# Shaping a minibinder for a phosphohistidine phosphatase

The target is a phosphohistidine phosphatase from Dermatophilaceae.

Target sequence: MSKVPRSDATVALDGDATAEGNGDLRLLVLMRHAEAQGFSSGGDLGRELTAAGAAAAQEVGRWLSDQGVRPDAVVVSPSTRTRQTWEGLRAAGLSADSAWADEALYDADPEDIVESVQSVPDDVRTLVVIGHAPGIPFLAGGLARRLPQGAGGEAGLGWPPAAVAVIGHRGSWTAFPDEESAIVAFRRP

Starting binder sequence: MSKFKEILEIMKKKASKVPLKYNKENFKKVTSTASKIYEFLIENPSDITEEKFLKKAEELMKDLSEQEKAAVYLLLFLILTQLDNA

The two are predicted to dock like this:
């Protein structure tokens, strides 16, 4: 377990930042929903996770918990598959005091996702956003490529269902993303 | 989207060699523009051609610098070659 003696559990996710200088470190978790059925009698919004997708969501929840990620809030698109992805994270032991759906996340491009994040109250220190391709991958992909302009990050960046990135962000959500917003962990199922 | 082979080669060719130093403004432009081009490609994939792709991409990128355009093409190429079916 990632229980650090200092009681905040984000050891691997803090990187090497000094504790005193940055005001407030916040974590953003960007997750693509887990594998969903190809069809639903309730239309695209009603497509449910497959059994494999539900299991993968639980594995992501365990991984996030092991990394010391403890969500204060979770935002999902209004689809069944993103809600069920959050249910999988909860089944693995994650909890949050606030969870809501944001309709802007359903057909979101990266700008829509940024705007949703920017609206989150600053007392949320760890935010989970569960959304869809292509917006989630393109937002995360852009963050992965901001520093240095080598080919390193892009060679390994794939976004199958249930892929998840943890991003460190210093300061208010209204400034996300800034020059210091950076991916600190990434997991593929 | 099995028809992206010729378009992927164009993206690869246009993407590569000019590094972009991202800032807040160009990050927003590059990521959102790439996402919009992606949606254009999947909206009616049986009708897409290299010429239609290039024309639409230039329309969406008319206000981007050459370095920003290259960054859009790189991001598209990487994401499209690495996305699973969803």
């Amino acid at each position: 377990m990632s229980k650090v003696p200092r009681s905040d559990a984000t050891v691997a996710l803090d990187g090497d930042a000094t504790a005193e200088g940055n005001g407030d470190l916040r974590l953003l978790v960007l997750m693509r929903h887990a594998e969903a059925q190809g069809f639903s009698s309730g239309g695209d919004l009603g497509r449910e996770l497959t059994a494999a997708g539900a299991a993968a969501a639980q594995e992501v929840g365990r991984w996030l918990s092991d990394q010391g990620v403890r969500p204060d809030a979770v935002v999902v698109s209004p689809s069944t598959r993103t809600r069920q992805t959050w249910e999988g994270l909860r089944a693995a032991g994650l909890s949050a005091d606030s969870a809501w759906a944001d309709e802007a996340l359903y057909d979101a491009d990266p700008e829509d996702i940024v705007e949703s994040v920017q609206s989150v109250p600053d007392d949320v220190r760890t935010l989970v956003v569960i959304g869809h391709a292509p917006g989630i991958p393109f937002l995360a992909g852009g963050l992965a490529r901001r520093l240095p302009q080598g080919a390193g990050g892009e060679a390994g960046l794939g976004w199958p269902p249930a892929a998840v990135a943890v991003i460190g962000h210093r300061g208010s959500w209204t400034a996300f993303p800034d020059e210091e917003s950076a991916i600190v962990a990434f997991r593929r199922p | 989207m099995s028809k992206f082979k010729e378009i992927l080669e164009i993206m690869k060719k246009k993407a590569s060699k000019v590094p972009l130093k991202y800032n807040k403004e160009n990050f927003k432009k590059v990521t959102s523009t790439a996402s919009k081009i992606y949606e254009f490609l999947i909206e009616n994939p049986s009708d897409i051609t290299e010429e239609k792709f290039l024309k639409k991409a230039e329309e969406l990128m008319k206000d981007l610098s050459e370095q920003e355009k290259a960054a859009v093409y790189l991001l598209l190429f990487l994401i499209l070659t690495q996305l699973d079916n969803a």

Every structure and binding effect here is computed rather than measured, so any of them could be mistaken.

## Helix 2 and the loop before it

The binder's S32, on helix 2, hydrogen-bonds to the backbone of target E111. Is the S32N mutant predicted to bind better, worse or the same as the starting design? Better, and it becomes the best design so far. N32 keeps the backbone bond and also bonds to the E111 side chain, probably because its longer amide reaches more of this acidic patch. Binder Y22 also gains contacts with target P177, D178 and E179.

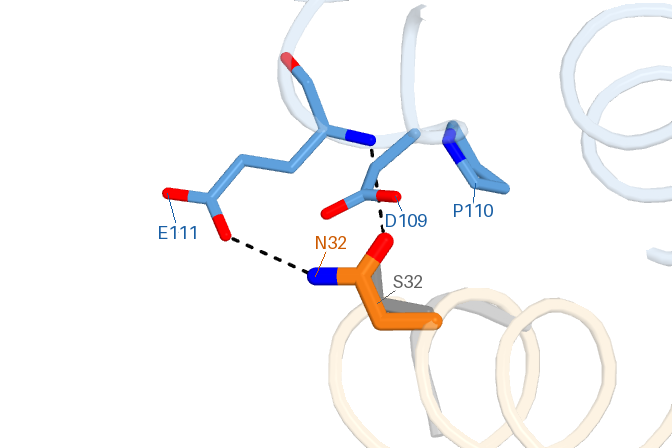
S32N beside target D109, P110 and E111, with the old side chain gray, the new one orange and target residues blue. Dashes in these pictures mark polar contacts in a single prediction; some don't hold up in repeat predictions, and the text doesn't count them.

A turn along, binder S35 rests against target P110 and F138. If the binder carried S35H, would its predicted binding get stronger? No, it would weaken. Histidine adds contacts with target D109 and P134, but binder K36 loses its salt bridge to D109. The ring may be hard to accommodate among its present neighbors.

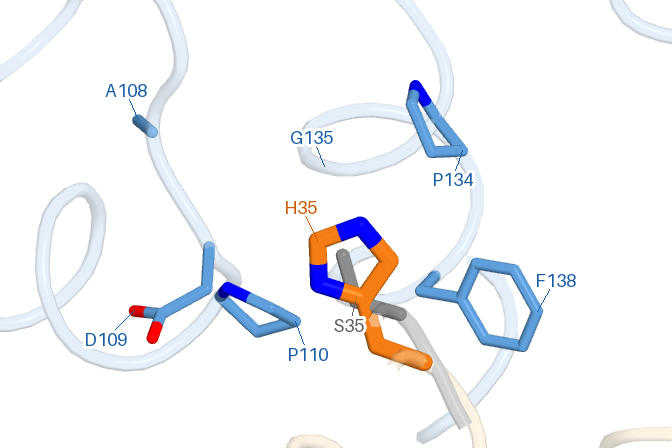
S35H beside target D109, P110, P134 and F138.

In the binder's loop, Y22 meets target P177 through E179, while binder F27 nestles among target L139, G142, L143 and P177. Does Y22H with F27P weaken or strengthen the modelled association? It weakens it greatly, leaving no reliable bound arrangement. Proline could both distort helix 2 and vacate a hydrophobic pocket, though Y22H may share the blame.

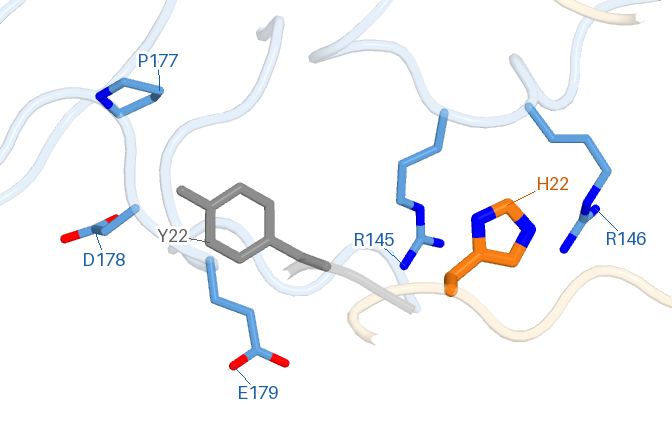
Y22H, with the mutant laid onto the earlier design's pose, near target R145, P177, D178 and E179.

## Where helices 2 and 4 meet the target

Binder K28 forms a salt bridge with target E111. On the binder's helix 4, Q82 touches target G158, and L83 has no steady partner. Is predicted binding lost with K28I, Q82S and L83I? No, it improves, and all three carry forward. I28 trades the salt bridge for packing against target E111 and V114. S82 meets target L157 and bonds to the backbone of G158, which I83 grazes. The added hydrophobic contact and the backbone bond may both help, but their effects can't be separated.

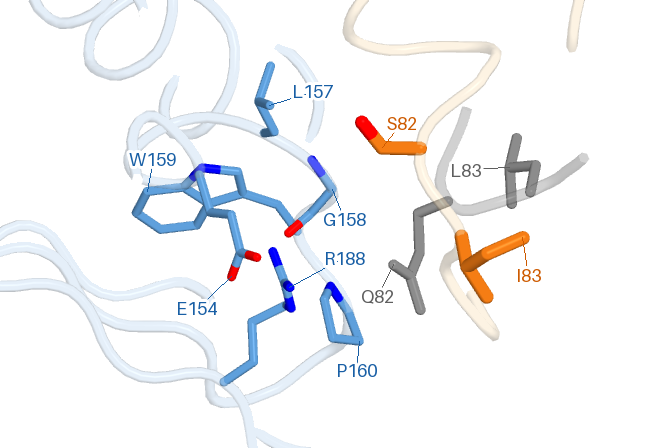
Q82S and L83I near target L157, G158, W159 and P160.

Binder F27 still occupies its pocket by target L139 and L143, and N32 now hydrogen-bonds to target D109 and E111. Should you prioritize F27D with N32V when choosing binders to make? No, predicted binding falls sharply, and the binder can't be placed with confidence. A charge in a greasy pocket is probably costly, and valine's side chain cannot form asparagine's hydrogen bonds.

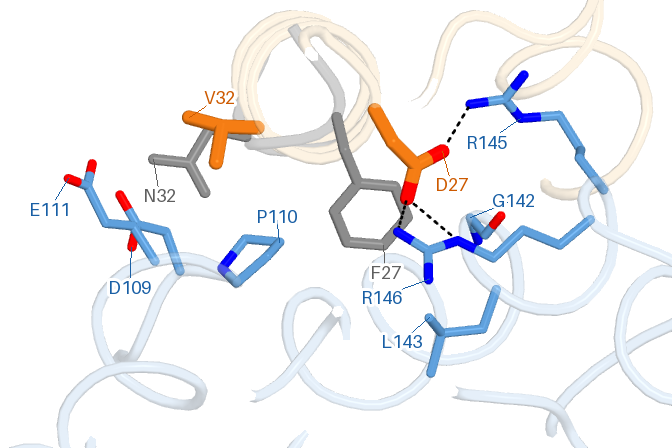
F27D and N32V with target D109, E111, G142 and L143.

Binder A34 and L76 both press against target F138. Would A34F with L76I strengthen the modelled grip? No, it weakens it severely, and no trustworthy pose emerges. The fit around F138 may be too snug for an added ring or a differently branched side chain.

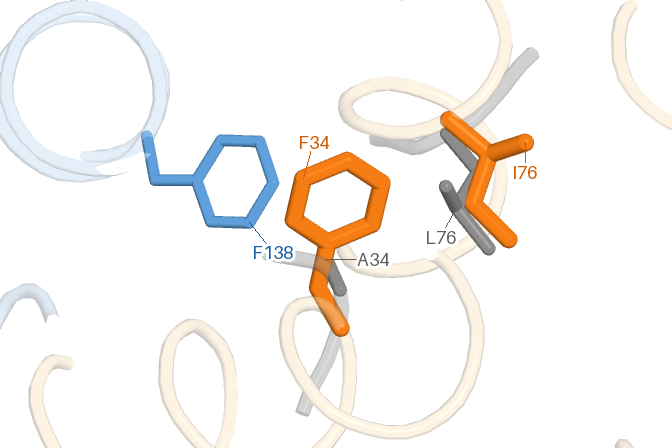
A34F and L76I around target F138.

Binder L78 lies against target R145 and L157, while K5, on the binder's helix 1, makes no lasting target contact. Is the mutant with K5E and L78D expected to bind better, worse or the same? Better, and both replacements stay. E5 has no steady partner either, and D78 only brushes target G156, so the contacts don't explain the gain.

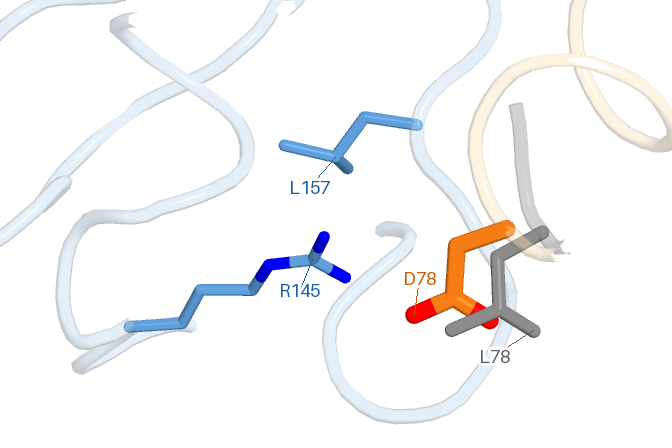
L78D near target R145 and L157.

## Along the target's F138 to R145 stretch

Binder L75 covers target F138 and G141, and Y22 bonds to the backbone of target P177 while touching D178 and E179. If the binder carried Y22H and L75Y, would computed binding get stronger? No, it would weaken. H22 touches target R146 instead, and Y75 spreads over target F138, G142 and R145. Binder N32 also loses its bond to target D109. Either the lost loop contacts or the extra bulk at 75 could be responsible.

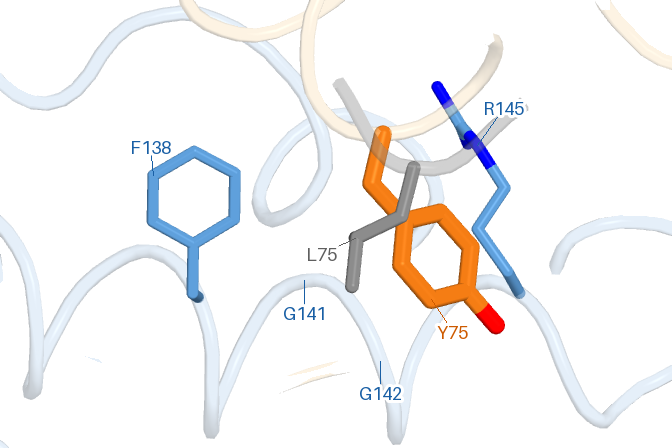
L75Y beside target F138, G141, G142 and R145.

Binder F27 sits among target L139, G142, L143 and P177, with binder L75 on target F138 and G141. Does F27Y with L75M weaken or strengthen the predicted association? It weakens it. Y27 keeps the packing and adds bonds to the target backbone at L139, G142 and L143, while M75 loses G141. The new bonds may not repay the cost of burying a hydroxyl, or flexible methionine may fit less well than leucine.

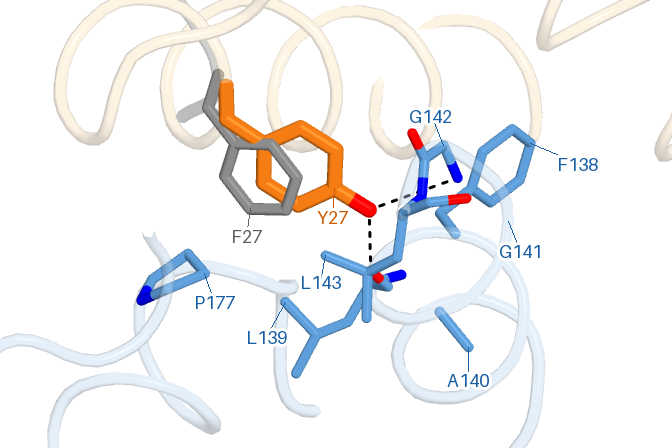
F27Y among target L139, G142, L143 and P177.

## Around target P110, P134 and P137

Binder S35 contacts target P110 and F138, I79 contacts target P137 and F138, and K24 skims target Q118 and T174 through P177. Is modelled binding lost with K24I, S35L and I79V? Yes, it declines steeply. I24 settles on target P177, L35 adds target D109 and P134, and V79 loses target P137. A purely hydrophobic leucine beside acidic D109 may be a poor match, and removing the lysine may add to the cost.

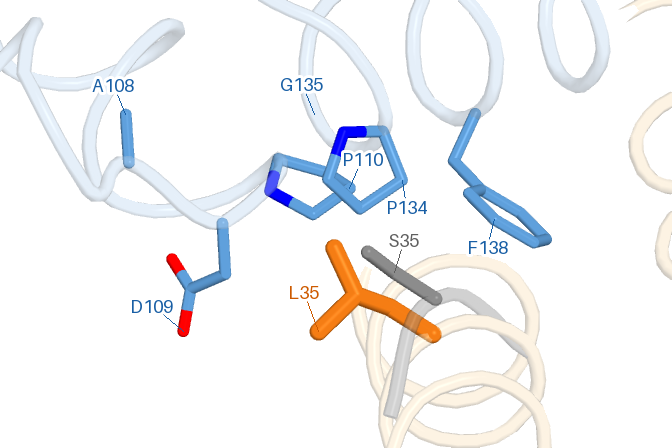
S35L beside target D109, P110, P134 and F138.

The best design so far still has S35 against target P110 and F138, and I79 against target P137 and F138. Should S35H with I79V be a priority for making? Yes, predicted binding rises, and both replacements are kept. H35 spans target D109, P110, P134 and F138, while V79 holds both P137 and F138.

Binder K36 loses its salt bridge here too, so that loss alone can't explain why S35H fares worse by itself. The smaller valine may give histidine room to settle around target F138. Other positions have also changed since that earlier mutant, however, so the pairing is only one possible explanation.

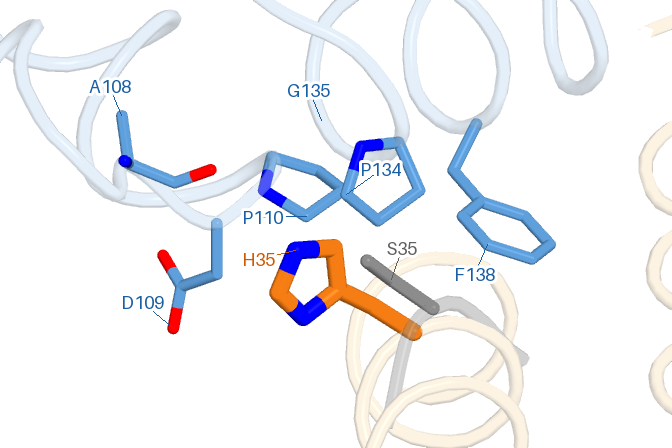
S35H, in the mutant that also carries I79V, beside target D109, P110, P134 and F138.

## The rim near target P177

Binder K24 lightly touches target Q118 and T174 through P177, while binder L20 and E39 have no stable target contacts. Would L20I, K24I and E39K tighten the predicted grip? No, they loosen it. I20 makes a backbone-to-backbone bond with target R145, I24 rests on target P177, and K39 grazes target P134. Meanwhile, binder Y22 loses its hold on target P177 through E179, which may outweigh those additions.

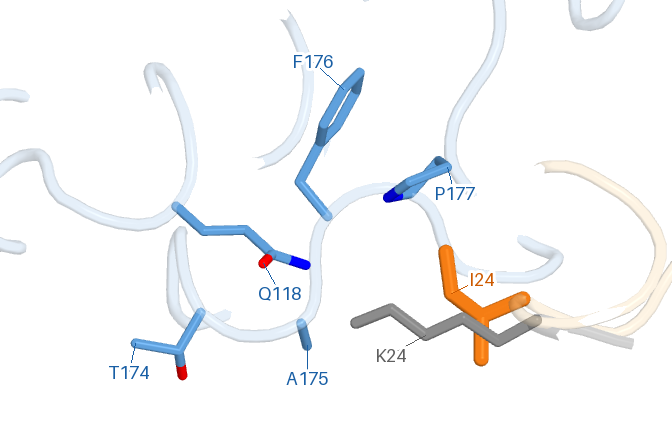
K24I near target Q118 and T174 through P177.

Binder loop residues S16 and L20 lack steady partners, and K24 has only its glancing contacts around target P177. Is the mutant with S16M, L20I and K24I predicted to be better, worse or the same at binding? Far worse. Neither M16 nor I20 engages the target, and I24 just reaches target D178. Binder Y22 loses target P177 and D178, which suggests a disturbed loop, although the contacts don't account for so large a drop.

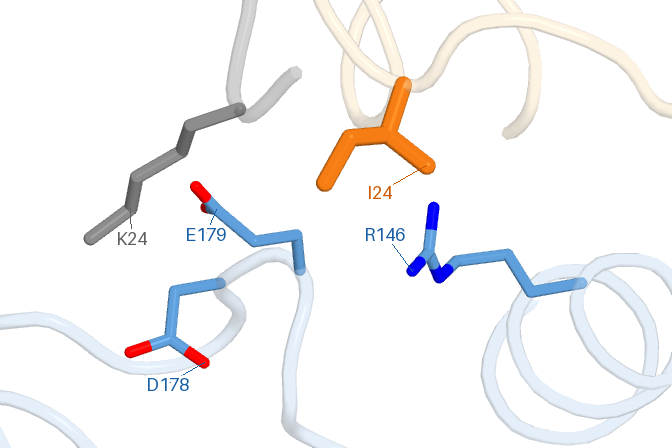
K24I, with the old binder laid onto the new pose, near target R146, D178 and E179.

Binder K24 still skims target Q118 and T174 through P177. If the binder carried K24I alone, would modelled binding get stronger? No, it would weaken. I24 leans on target P177, and binder Y22 again loses its bond to that residue's backbone. This isolates K24I as unfavorable here. A flexible, charged side chain may simply suit this rim better than a branched hydrophobic one, even when its contacts look slight.

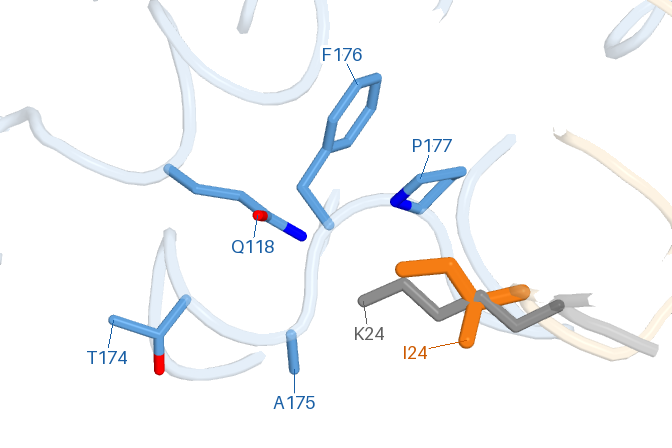
K24I alone, beside target Q118, F176 and P177.

## The far ends of helices 2 and 4

Binder Y38 lies across target P134 and F138, and V79 touches target P137 and F138. Does Y38D with V79A weaken or strengthen the computed association? It weakens it greatly. Both new side chains retain only F138, and binder S82 loses its backbone bond with target W159. Shrinking both residues probably uncovers the target's prolines, while aspartate brings a charge to a nonpolar surface.

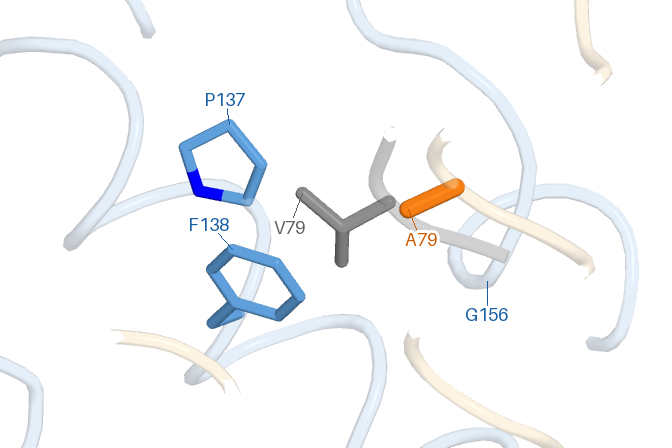
V79A near target P137, F138 and G156.

Neither E39 nor N85 on the binder has a consistent target partner. Is predicted binding lost with E39K and N85D? Yes, it declines, even though K39 forms a salt bridge with target D107 and D85 forms another with target R32. Salt bridges at an interface's edge often yield little because water competes for the charges. Binder Y22 also loses target P177 through E179, which may matter more.

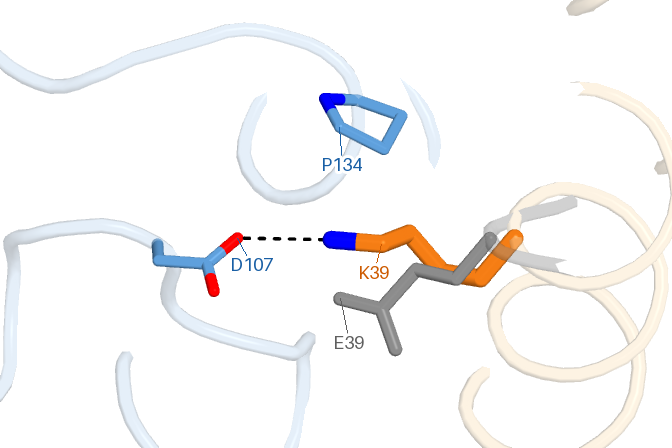
E39K near target D107 and P134.

## What this target wants from a binder

The best design overall carries K5E, K28I, S32N, S35H, L78D, I79V, Q82S and L83I. It is predicted to bind far better than the starting design, with a confidently modelled interface.

Final binder sequence: MSKFEEILEIMKKKASKVPLKYNKENFIKVTNTAHKIYEFLIENPSDITEEKFLKKAEELMKDLSEQEKAAVYLLLFDVLTSIDNA

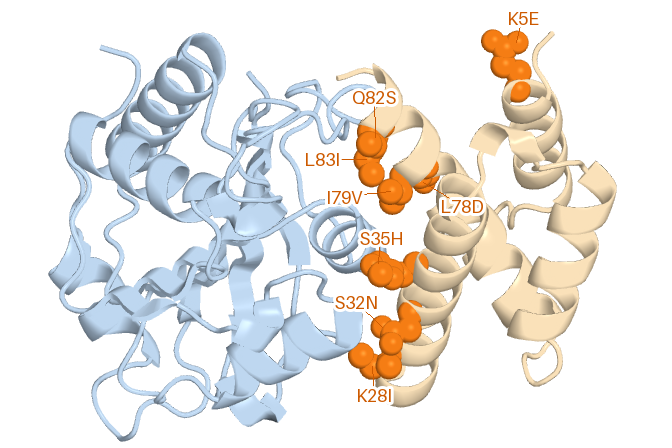
The final complex, with the target pale blue, the binder pale orange and side chains that differ from the start as orange spheres.

The predictions favor a close, mostly nonpolar enclosure for target F138 and nearby P134 and P137. The binder supplies a small A34, an aromatic Y38 and aliphatic L75, L76, V79 and I83. Histidine at 35 is favored only in the later design, alongside V79. Binder F27 fills a second hydrophobic site among target L139, G142, L143 and P177.

Around that core, the predictions favor an amide at binder position 32 for bonding with target D109 and E111, with binder T31 and I28 resting on target P110 and V114, respectively. Binder Y22 and S82 hold the edges through bonds to the target backbone at P177 and W159, and binder position 24 does better with lysine than isoleucine.

The predictions argue against proline or aspartate at binder position 27, bulk at 34, leucine at 35, and trimming 38 and 79 together, though each warning comes from combined replacements. They also give little reason to chase new hydrogen bonds or salt bridges at the expense of existing packing or the contacts of binder Y22.